Scientist: How does a nanobody grip a site where exposed strand backbone, charged side chains and greasy helix residues lie side by side? The target is methionine synthase from Clostridium, possibly just one domain of it.

Target sequence: MDIKISKKEVLRYLGYRNQILSHDMENLIDITIDEAYKLVKPRYVYRYFEILSKDINYLELKDTNVYMKGKDISVHLNGSKECYLMAVTLGVEIDKKIRYYEHSSLTKAMILDACATTAVESACDIVCSIIKNDLKKVGLTITRRYSPGYGDFDINIQREILNLVDAEKLIGLTITRNNILIPRKSVTAVVGVIDEKLDYKTFEKCKSCPNYSKCAYRKESDRCGS

Starting nanobody: QVQLQESGGGLVQPGGSLRLSCAASGLTFSGYDLSWYRQAPGKERELVATTTGVYGKTQYADSVKGRFTISRDNAKNTVSLQMNSLKPEDTAVYYCNLLDRYTSDKENYWGQGTQVTVSS

This is the structural model for those sequences.
């Protein structure tokens, strides 16, 4: 899995906009990106589900007794009769190193954390591309991915996603009683299956989202929850 | 533990037919890619037929198109290969394969194989 840790995205997560960086800070960021590449062990799983029923506030996954609760996820998947649940992790080693730096060098901890966030989003983009490429063969595509805890999408569904995709057994990803993912640099998400010609409408839905201007995970030209 | 068991091999005359079957235990077939491979003596294992898990798309090796048909029964956890108009060059050990390509490790499961011999 060939993830990319873009320096531009690392700087964005660090809050840099066009500030001039010292040579020492530039070098530290470059070294920490190289360290992040050595620490990450990206793993993923995704599983197909049929959407049995839809309501304004609920979606039922066929044969699971699982309901995805929230108006935002219901609107997001309105054009979908099928979906994929996905889980992605970078493994434990990068989490351990971030914690180590929190006690020895706060600046390195912040940079490595931004690298890890960039890396896990890159891994998620790759998983979505794999799904999209398979669906293209049958005239289908995907919505933007949507994670529990965004909008009114119930965070408690995250545990059900992990169980449904068998994430603990397959990728070593689990969750605490307080809904904290272990490893921490991990993502759960839903993507809807849609007709290929509807892809442009997914972008329009992002623009109408009440969180559009404040979305921490939205890149400049990107999708909700990516 | 996932286990695959092939059956239905044997000796058949040229032009004859056989139906191979593969049963799985330890998982549910739905959503996985299922394939038949074969290996003749002194040759590498080659793909014969595949059926995808979600949308059921089938693909066949050129040498068997029109003669072989792959089918799956998710309720019984079986995949079958109907082999018609058999030729001596179809003589091989046939293997059932299950691929979980929906995880980063892309786990493969193989059966032990069943011998097919096409001879006068």
């Amino acid at each position: 899995m060939d993830i990319k840790i873009s320096k531009k995205e690392v700087l964005r997560y660090l809050g840099y906009r066009n500030q001039i960086l010292s040579h020492d800070m530039e070098n530290l960021i470059d070294i920490t990106i190289d360290e992040a590449y050595k620490l990450v062990k990206p793993r993923y799983v995704y599983r197909y589900f049929e959407i049995l029923s839809k309501d304004i506030n609920y979606l039922e996954l066929k044969d699971t007794n699982v309901y995805m609760k929230g108006k935002d996820i219901s609107v997001h998947l309105n054009g979908s009769k099928e979906c994929y649940l996905m889980a992605v992790t970078l493994g434990v080693e990068i989490d351990k190193k971030i914690r180590y730096y929190e006690h020895s060098s706060l600046t390195k901890a912040m940079i490595l954390d931004a690298c890890a966030t960039t890396a896990v989003e890159s891994a998620c983009d790759i998983v979505c591309s794999i799904i999209k490429n398979d669906l293209k063969k049958v005239g289908l595509t995907i919505t933007r991915r949507y994670s529990p805890g965004y909008g009114d999408f119930d965070i408690n569904i995250q545990r059900e996603i992990l169980n449904l995709v068998d994430a603990e057994k397959l990728i070593g990803l689990t969750i605490t009683r307080n809904n904290i993912l272990i490893p921490r640099k991990s993502v759960t998400a839903v993507v809807g299956v849609i007709d290929e010609k509807l892809d442009y409408k997914t972008f329009e839905k992002c623009k109408s989202c009440p969180n559009y201007s404040k979305c921490a995970y939205r890149k400049e030209s990107d999708r909700c929850g990516s | 533990q996932v286990q695959l068991q092939e059956s239905g091999g044997g000796l058949v005359q040229p032009g004859g037919s056989l139906r191979l079957s593969c049963a799985a235990s330890g998982l549910t077939f739905s959503g996985y890619d299922l394939s038949w491979y074969r290996q003749a003596p002194g040759k590498e294992r080659e793909l014969v037929a595949t059926t995808t898990g979600v949308y059921g798309k089938t693909q066949y090796a050129d040498s068997v198109k029109g003669r072989f048909t792959i089918s799956r029964d998710n309720a019984k956890n079986t995949v079958s290969l109907q082999m018609n108009s058999l030729k001596p060059e179809d003589t091989a050990v046939y293997y059932c394969n299950l691929l979980d390509r929906y995880t980063s490790d892309k786990e493969n499961y193989w059966g032990q194989g069943t011998q097919v011999t096409v001879s006068s």

Colleague: It has to satisfy polar groups while covering nonpolar ones. Every structure here, and every gain or loss in binding, is a computational estimate rather than a measurement. Replacements are always in the binder, and numbering runs sequentially along each chain, without an antibody scheme. Each step is compared with the parent sequence, the best design so far.

Scientist: Take Y to Q at position 32 and Y to L at position 102. Y32, in CDR1, grazes target R47, while Y102, in CDR3, lies against target Y46 and pairs with its backbone. Does this make a weaker binder?

Colleague: Stronger, in fact, by prediction, so both replacements enter the parent sequence. Q32 still only grazes target R47. L102 keeps the old contacts and also rests against R47, which may help, though neither replacement is tested alone.

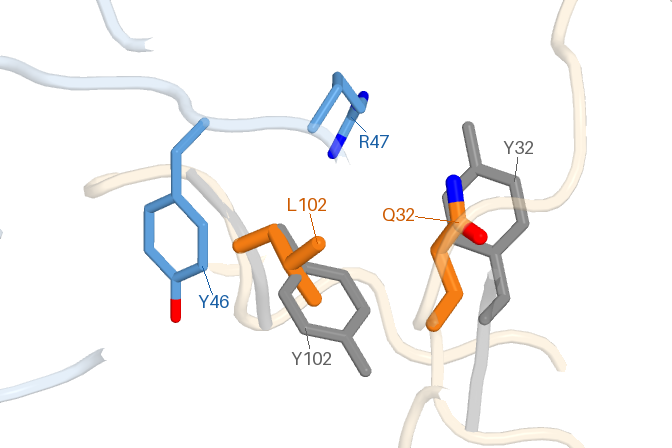
Y to L at position 102 and Y to Q at position 32 near target Y46 and R47, with old side chains gray, new ones orange and target residues blue. Here and below, any dashes link polar atoms that lie close in one sampled model; the discussion ignores those that don't recur across predictions.

Scientist: What would you expect from S to F at position 30 with R to I at position 101? S30 in CDR1 skims target R47 and Y48, and R101 in CDR3 forms a salt bridge with target D134.

Colleague: Probably much weaker binding, so the parent sequence stays. No reliable bound arrangement emerges. Isoleucine cannot form that salt bridge, a plausible cause, though the bulky phenylalanine may contribute.

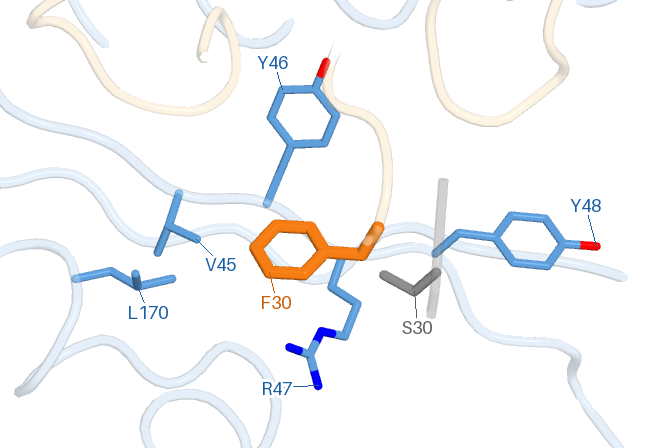
S to F at position 30, with target R47 and Y48.

Scientist: Is S to N at position 30 with Y to G at position 55 worth pursuing? S30 has only its light contacts. Y55, in CDR2, hydrogen-bonds to target E82 and nestles against it, L135, V138 and L140.

Colleague: No, it is predicted to bind far worse, and the binder cannot be placed with confidence. Glycine leaves no side chain to cover that nonpolar patch, which likely matters.

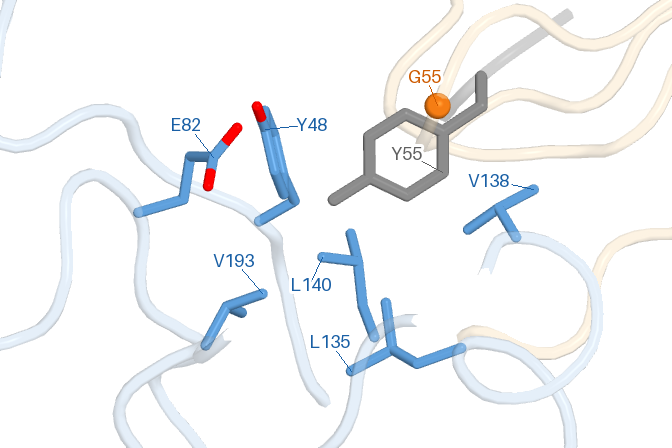
Y to G at position 55, with target E82, L135, V138 and L140.

Scientist: Consider Y to R at position 55, L to Y at position 102 and T to V at position 103. Y55 occupies that same patch, L102 meets target Y46 and R47, and T103 touches target V45 and hydrogen-bonds to the backbone of target Y44. Does this outperform the parent sequence?

Colleague: It does in the prediction, and all three carry forward. R55 forms a salt bridge with target E82 while lying against V138 and L140. Y102 returns to its original contacts. V103 gives up the hydrogen bond but touches both V45 and L170 on the target. Charge pairing and added nonpolar contact could each help.

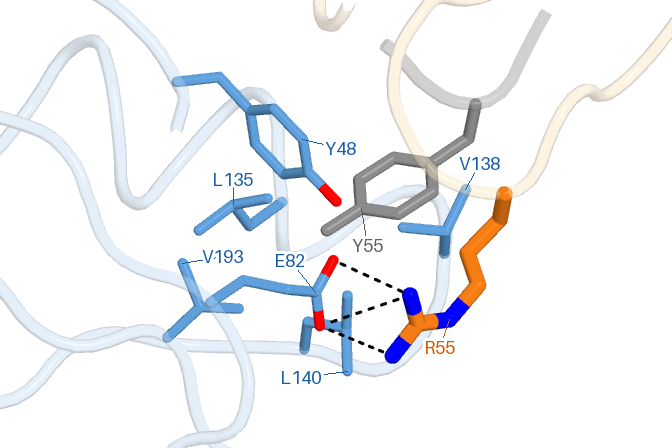
Y to R at position 55, with target E82, V138 and L140.

Scientist: Does binding improve with D to I at position 100 and S to A at position 104, both in CDR3? D100 forms a salt bridge with target R47. S104 rests against target R43 and Y44, bonding to the latter's backbone through both its own backbone and its hydroxyl.

Colleague: No, predicted binding declines sharply. I100 has no lasting contact, and A104 keeps only its backbone pairing and packing with target Y44. Binder D33 gains a salt bridge to target K137 and new backbone bonds appear, but these apparently cannot repay the lost polar contacts.

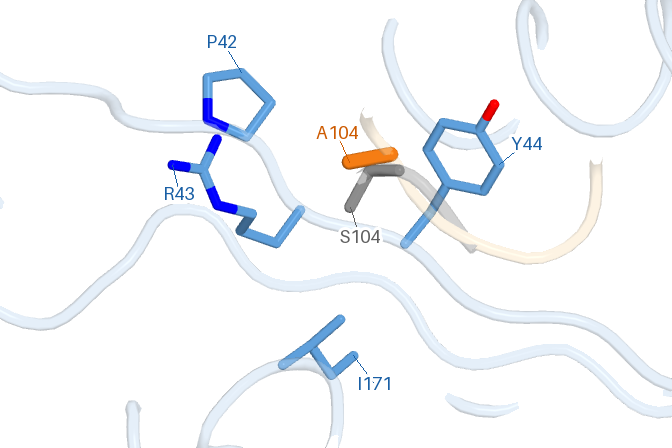
S to A at position 104, with target R43 and Y44.

Scientist: Tell me what G to L at position 31 with Y to M at position 102 does to affinity. G31 in CDR1 brushes target Y48, and Y102 lies along target Y46.

Colleague: It lowers predicted affinity. L31 reaches target Y84, and M102 keeps the backbone pairing while adding contact with target R47. These contacts don't explain the decline.

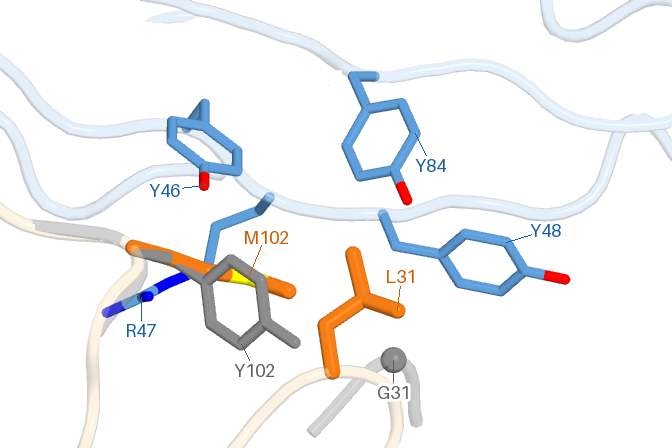
Y to M at position 102 and G to L at position 31, with target Y46, R47, Y48 and Y84.

Scientist: Is the binder weaker with R to N at position 101 and Y to F at position 102? The old residues engage target D134 and Y46, respectively.

Colleague: Yes, much weaker, as modelled. N101 only skims target Y44 and Y46, and binder R55 loses target V138. F102 preserves the old contacts and adds target R47, so the missing salt bridge to D134 is the likelier cause.

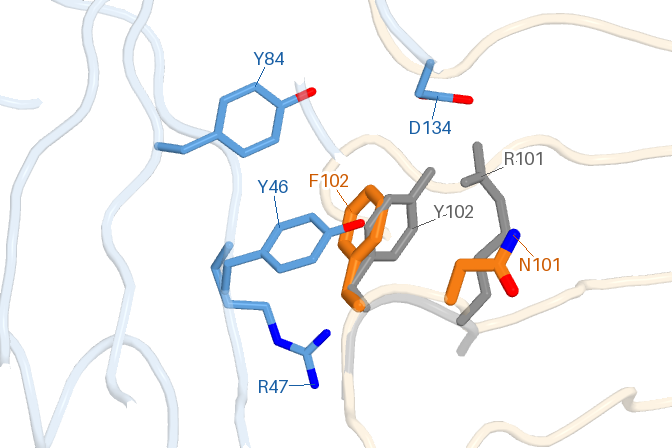
Y to F at position 102 and R to N at position 101, with target Y46, R47 and D134.

Scientist: What should follow from K to R at position 57, D to E at position 100 and S to T at position 104? K57 in CDR2 brushes target K137 and V138, D100 pairs with target R47, and S104 holds target R43 and Y44.

Colleague: A large loss of binding is expected. R57 settles against target V138 and T104 keeps serine's contacts, but E100 finds no steady partner, and binder R101 comes near the similarly positive target K137. The longer acid may fit poorly despite its unchanged charge.

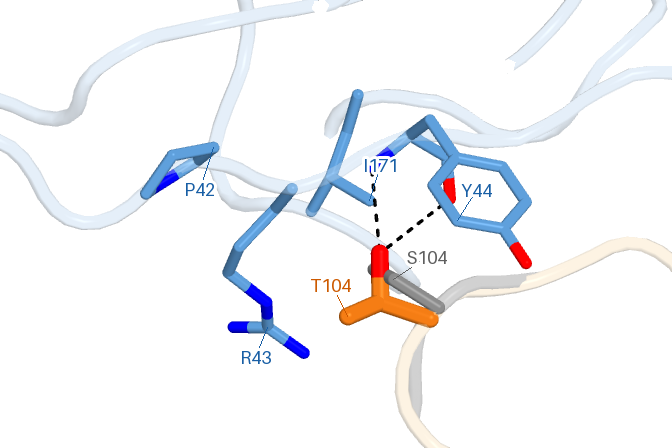
S to T at position 104, with target R43 and Y44.

Scientist: Is G to F at position 31 with V to I at position 103 worth pursuing? G31 hardly meets target Y48, while V103 sits against target V45 and L170.

Colleague: No, computed binding is far worse. F31 leans on target R47 and I103 keeps valine's partners, but binder R55 loses target V138 and L140. Added bulk may disturb how CDR2 sits.

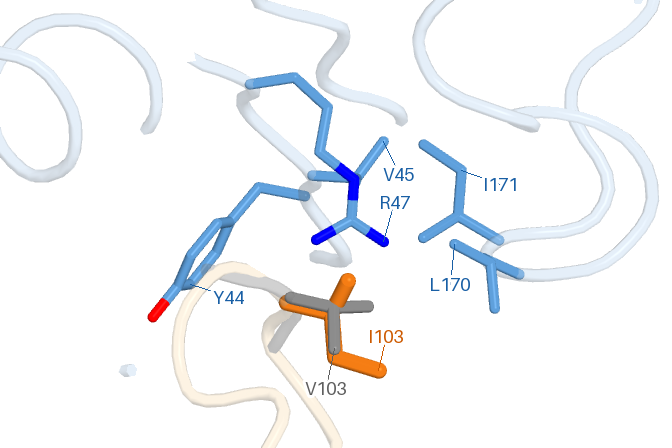
V to I at position 103, with target V45 and L170.

Scientist: Take R to F at position 55, R to Y at position 101 and Y to E at position 102. The arginines pair with target E82 and D134, and the tyrosine with target Y46. Does this variant outperform the parent sequence?

Colleague: It is predicted to underperform badly, with no trustworthy placement on the target. Removing both positive partners of those acids while adding a negative charge probably spoils the electrostatic match.

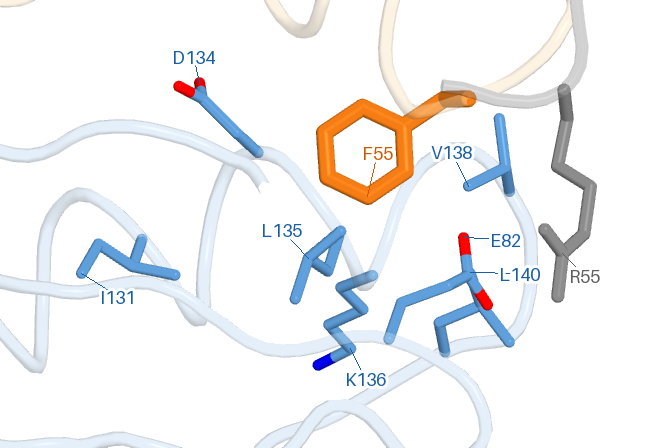
R to F at position 55, laid onto the parent sequence's pose, with target E82, L135, V138 and L140.

Scientist: Does binding improve with S to T at position 30, V to I at position 54 and R to G at position 101? S30 grazes target Y48, V54 in CDR2 contacts target Y48 and L135, and R101 pairs with target D134.

Colleague: No, it falls steeply in the prediction. T30 remains peripheral and I54 keeps valine's partners, while G101 merely brushes target Y46. The lost salt bridge is again the main suspect, perhaps with a floppier loop.

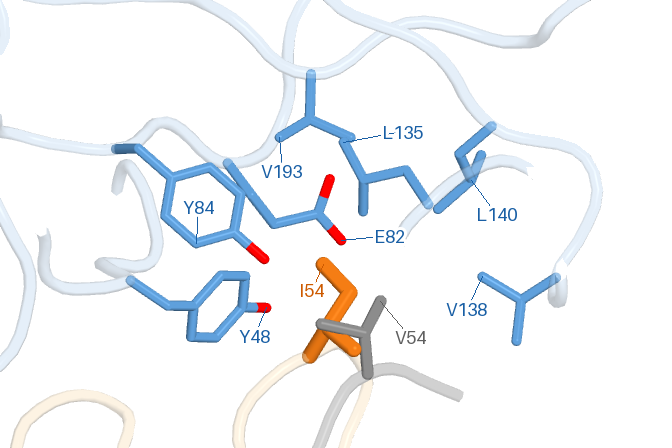
V to I at position 54, with target Y48 and L135.

Scientist: Tell me what Q to Y at position 32 with E to R at position 107 does to affinity. Q32 skims target R47, and E107 in CDR3 has no persistent contact.

Colleague: It raises predicted affinity greatly, and both join the parent sequence. Y32 now lies against target R47 and hydrogen-bonds to it. R107 rests on target L170, although it approaches the positive target K169 and binder D105 loses its salt bridge with target R43. The new contacts seem to outweigh those costs. Tyrosine only grazed R47 in the starting design, so its role probably depends on its surroundings.

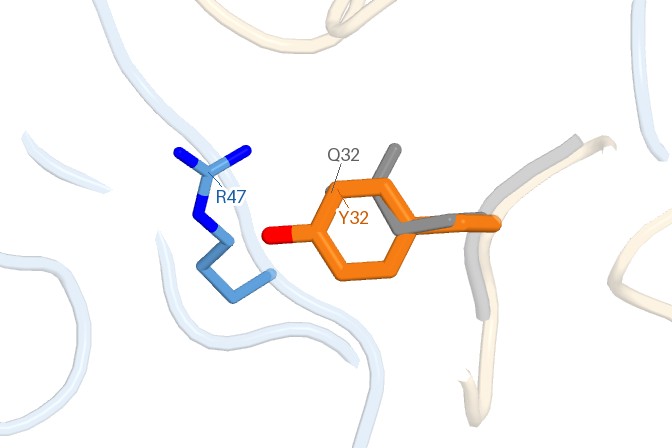
Q to Y at position 32, with target R47.

Scientist: Do V to F at position 54, D to E at position 100 and Y to H at position 102 weaken binding? V54 touches target Y48 and L135, D100 target R47, and Y102 target Y46.

Colleague: Yes, greatly, by prediction. Those contacts survive, including the salt bridge, and F54 adds target V138 while E100 adds target L170. Other contacts form too, but binder R55 loses target V138 and L140, and binder K57 also loses V138. The phenyl ring may crowd out its neighbours.

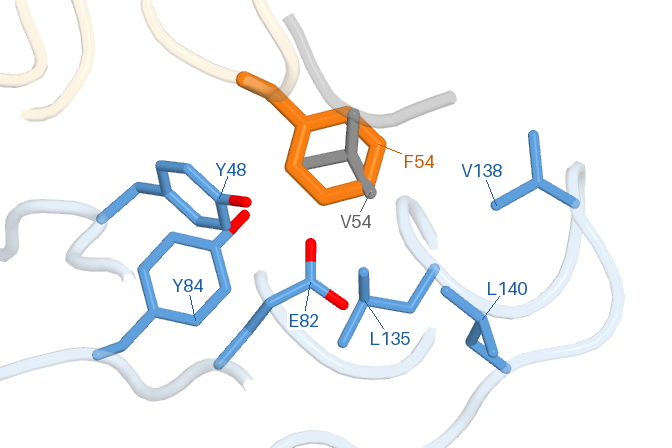
V to F at position 54, with target Y48, L135 and V138.

Scientist: What would you expect of Y to W at position 32 with S to G at position 104? Their hydroxyls can bond to the target, where Y32 holds R47 and S104 meets R43 and Y44.

Colleague: Probably far weaker binding. W32 touches target R47 without the hydrogen bond, G104 retains only backbone pairing, and binder V103 and R107 both lose target L170. Glycine may loosen CDR3, compounding the lost bonds.

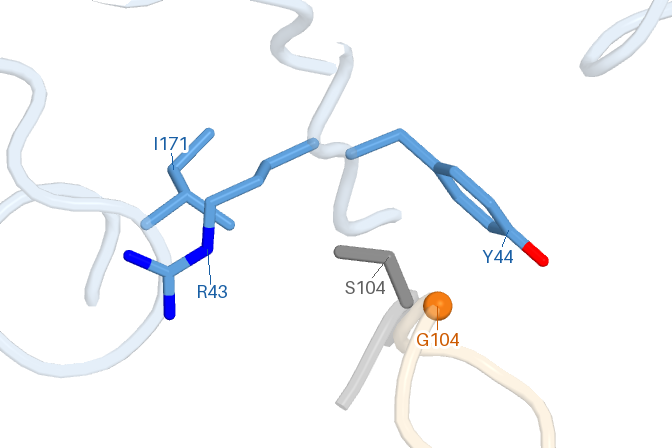
S to G at position 104, with target R43 and Y44.

Scientist: Is a step with S to T at position 30, G to N at position 31 and K to N at position 57 worthwhile? S30 skims target Y48 and E50, and G31 skims Y48. K57 now bonds to the backbone of target K137 and touches target V138.

Colleague: No, modelled binding is much worse. T30 stays marginal and N57 retains only glancing contact. N31 meets target R47 and bonds to the backbone of target Y48, but binder Y32 loses R47 and binder V54 loses target L135. The new contacts may displace more useful ones.

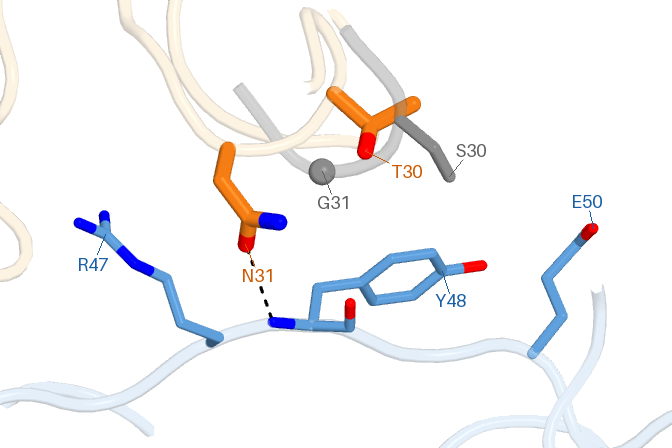
G to N at position 31 and S to T at position 30, with target R47, Y48 and E50.

Scientist: Consider G to L at position 31, Y to F at position 32 and V to L at position 103. G31 brushes target Y48, Y32 holds target R47, and V103 covers target V45 and L170. Does this beat the parent sequence?

Colleague: It is predicted to fall far short, and the binder shifts. L31 meets target Y48, F32 has no stable contact, and L103 moves to target R47, which loses its salt bridge with binder D100. Despite some new contacts elsewhere, the larger side chains and missing hydroxyl seem to upset the fit.

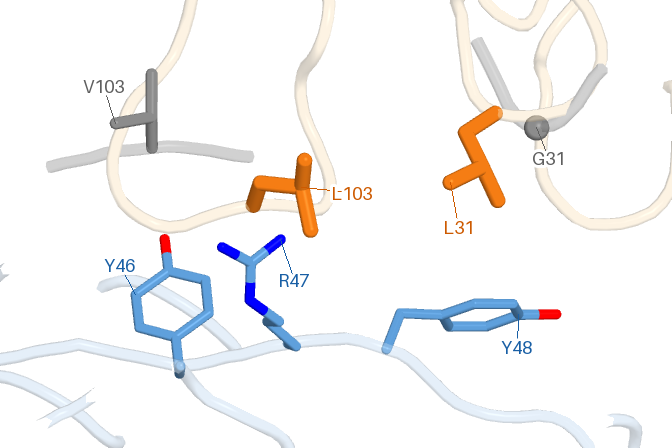
V to L at position 103 and G to L at position 31, with the old binder laid onto the new pose near target Y46, R47 and Y48.

Scientist: Does binding improve with G to I at position 31 and R to Y at position 55? G31 lies near target Y48, and R55 engages target E82, V138 and L140.

Colleague: No, predicted binding drops greatly, and no dependable complex emerges. Tyrosine is accommodated at position 55 in the starting design, so I suspect the branched residue at 31, perhaps together with the lost salt bridge.

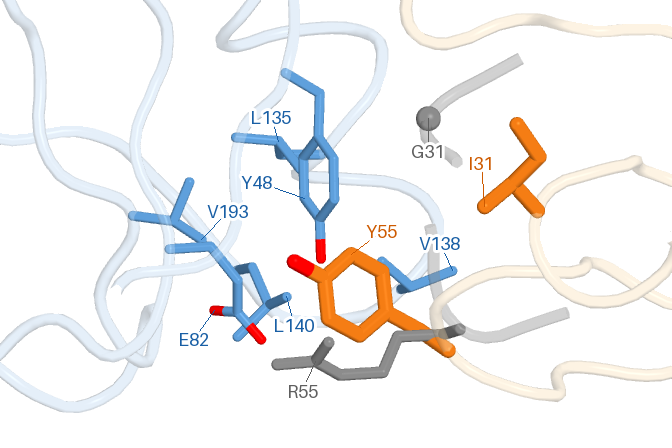
R to Y at position 55 and G to I at position 31, with target Y48, E82, V138 and L140.

Scientist: Which design comes out best overall?

Colleague: The one carrying Y to R at position 55, T to V at position 103 and E to R at position 107, with the original tyrosines restored at 32 and 102. It is predicted to bind far better than the start, and its interface is modelled with confidence.

Final sequence: QVQLQESGGGLVQPGGSLRLSCAASGLTFSGYDLSWYRQAPGKERELVATTTGVRGKTQYADSVKGRFTISRDNAKNTVSLQMNSLKPEDTAVYYCNLLDRYVSDKRNYWGQGTQVTVSS

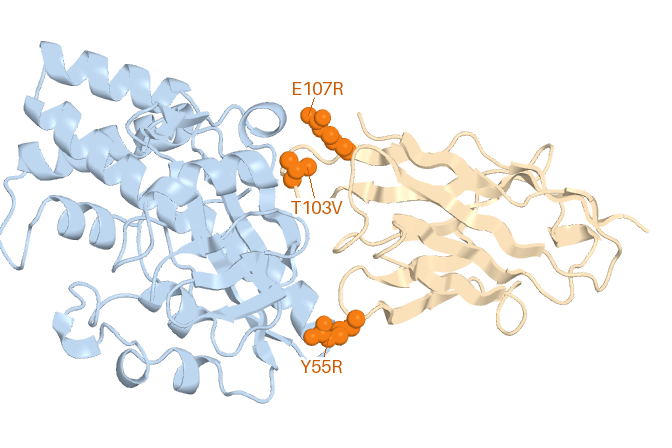
The whole final complex, with the target pale blue, the binder pale orange and side chains that differ from the start as orange spheres.

Scientist: So what does this target want from a binder?

Colleague: The predictions favor a CDR3 whose backbone pairs with target Y46 and Y44 through Y102 and a small, hydroxyl-bearing S104. Between them, a compact valine covers target V45 and L170, with binder R107 also reaching L170. Position 102 accepts leucine as well as tyrosine. Opposite charges surround this core: binder R55 with target E82, binder D100 with target R47, and binder R101 with target D134. Y32 adds a hydrogen bond to target R47, V54 fits against target Y48 and L135, and the long K57 reaches the backbone of target K137.

The predictions disfavor replacing binder G31, D100, R101 or S104, stripping the side chain from position 55, and enlarging either valine. Those replacements all come in combinations, so individual blame is an inference. Overall, the favored binder matches the target's charges, keeps its backbone pairing and adds no bulk at the expense of existing contacts.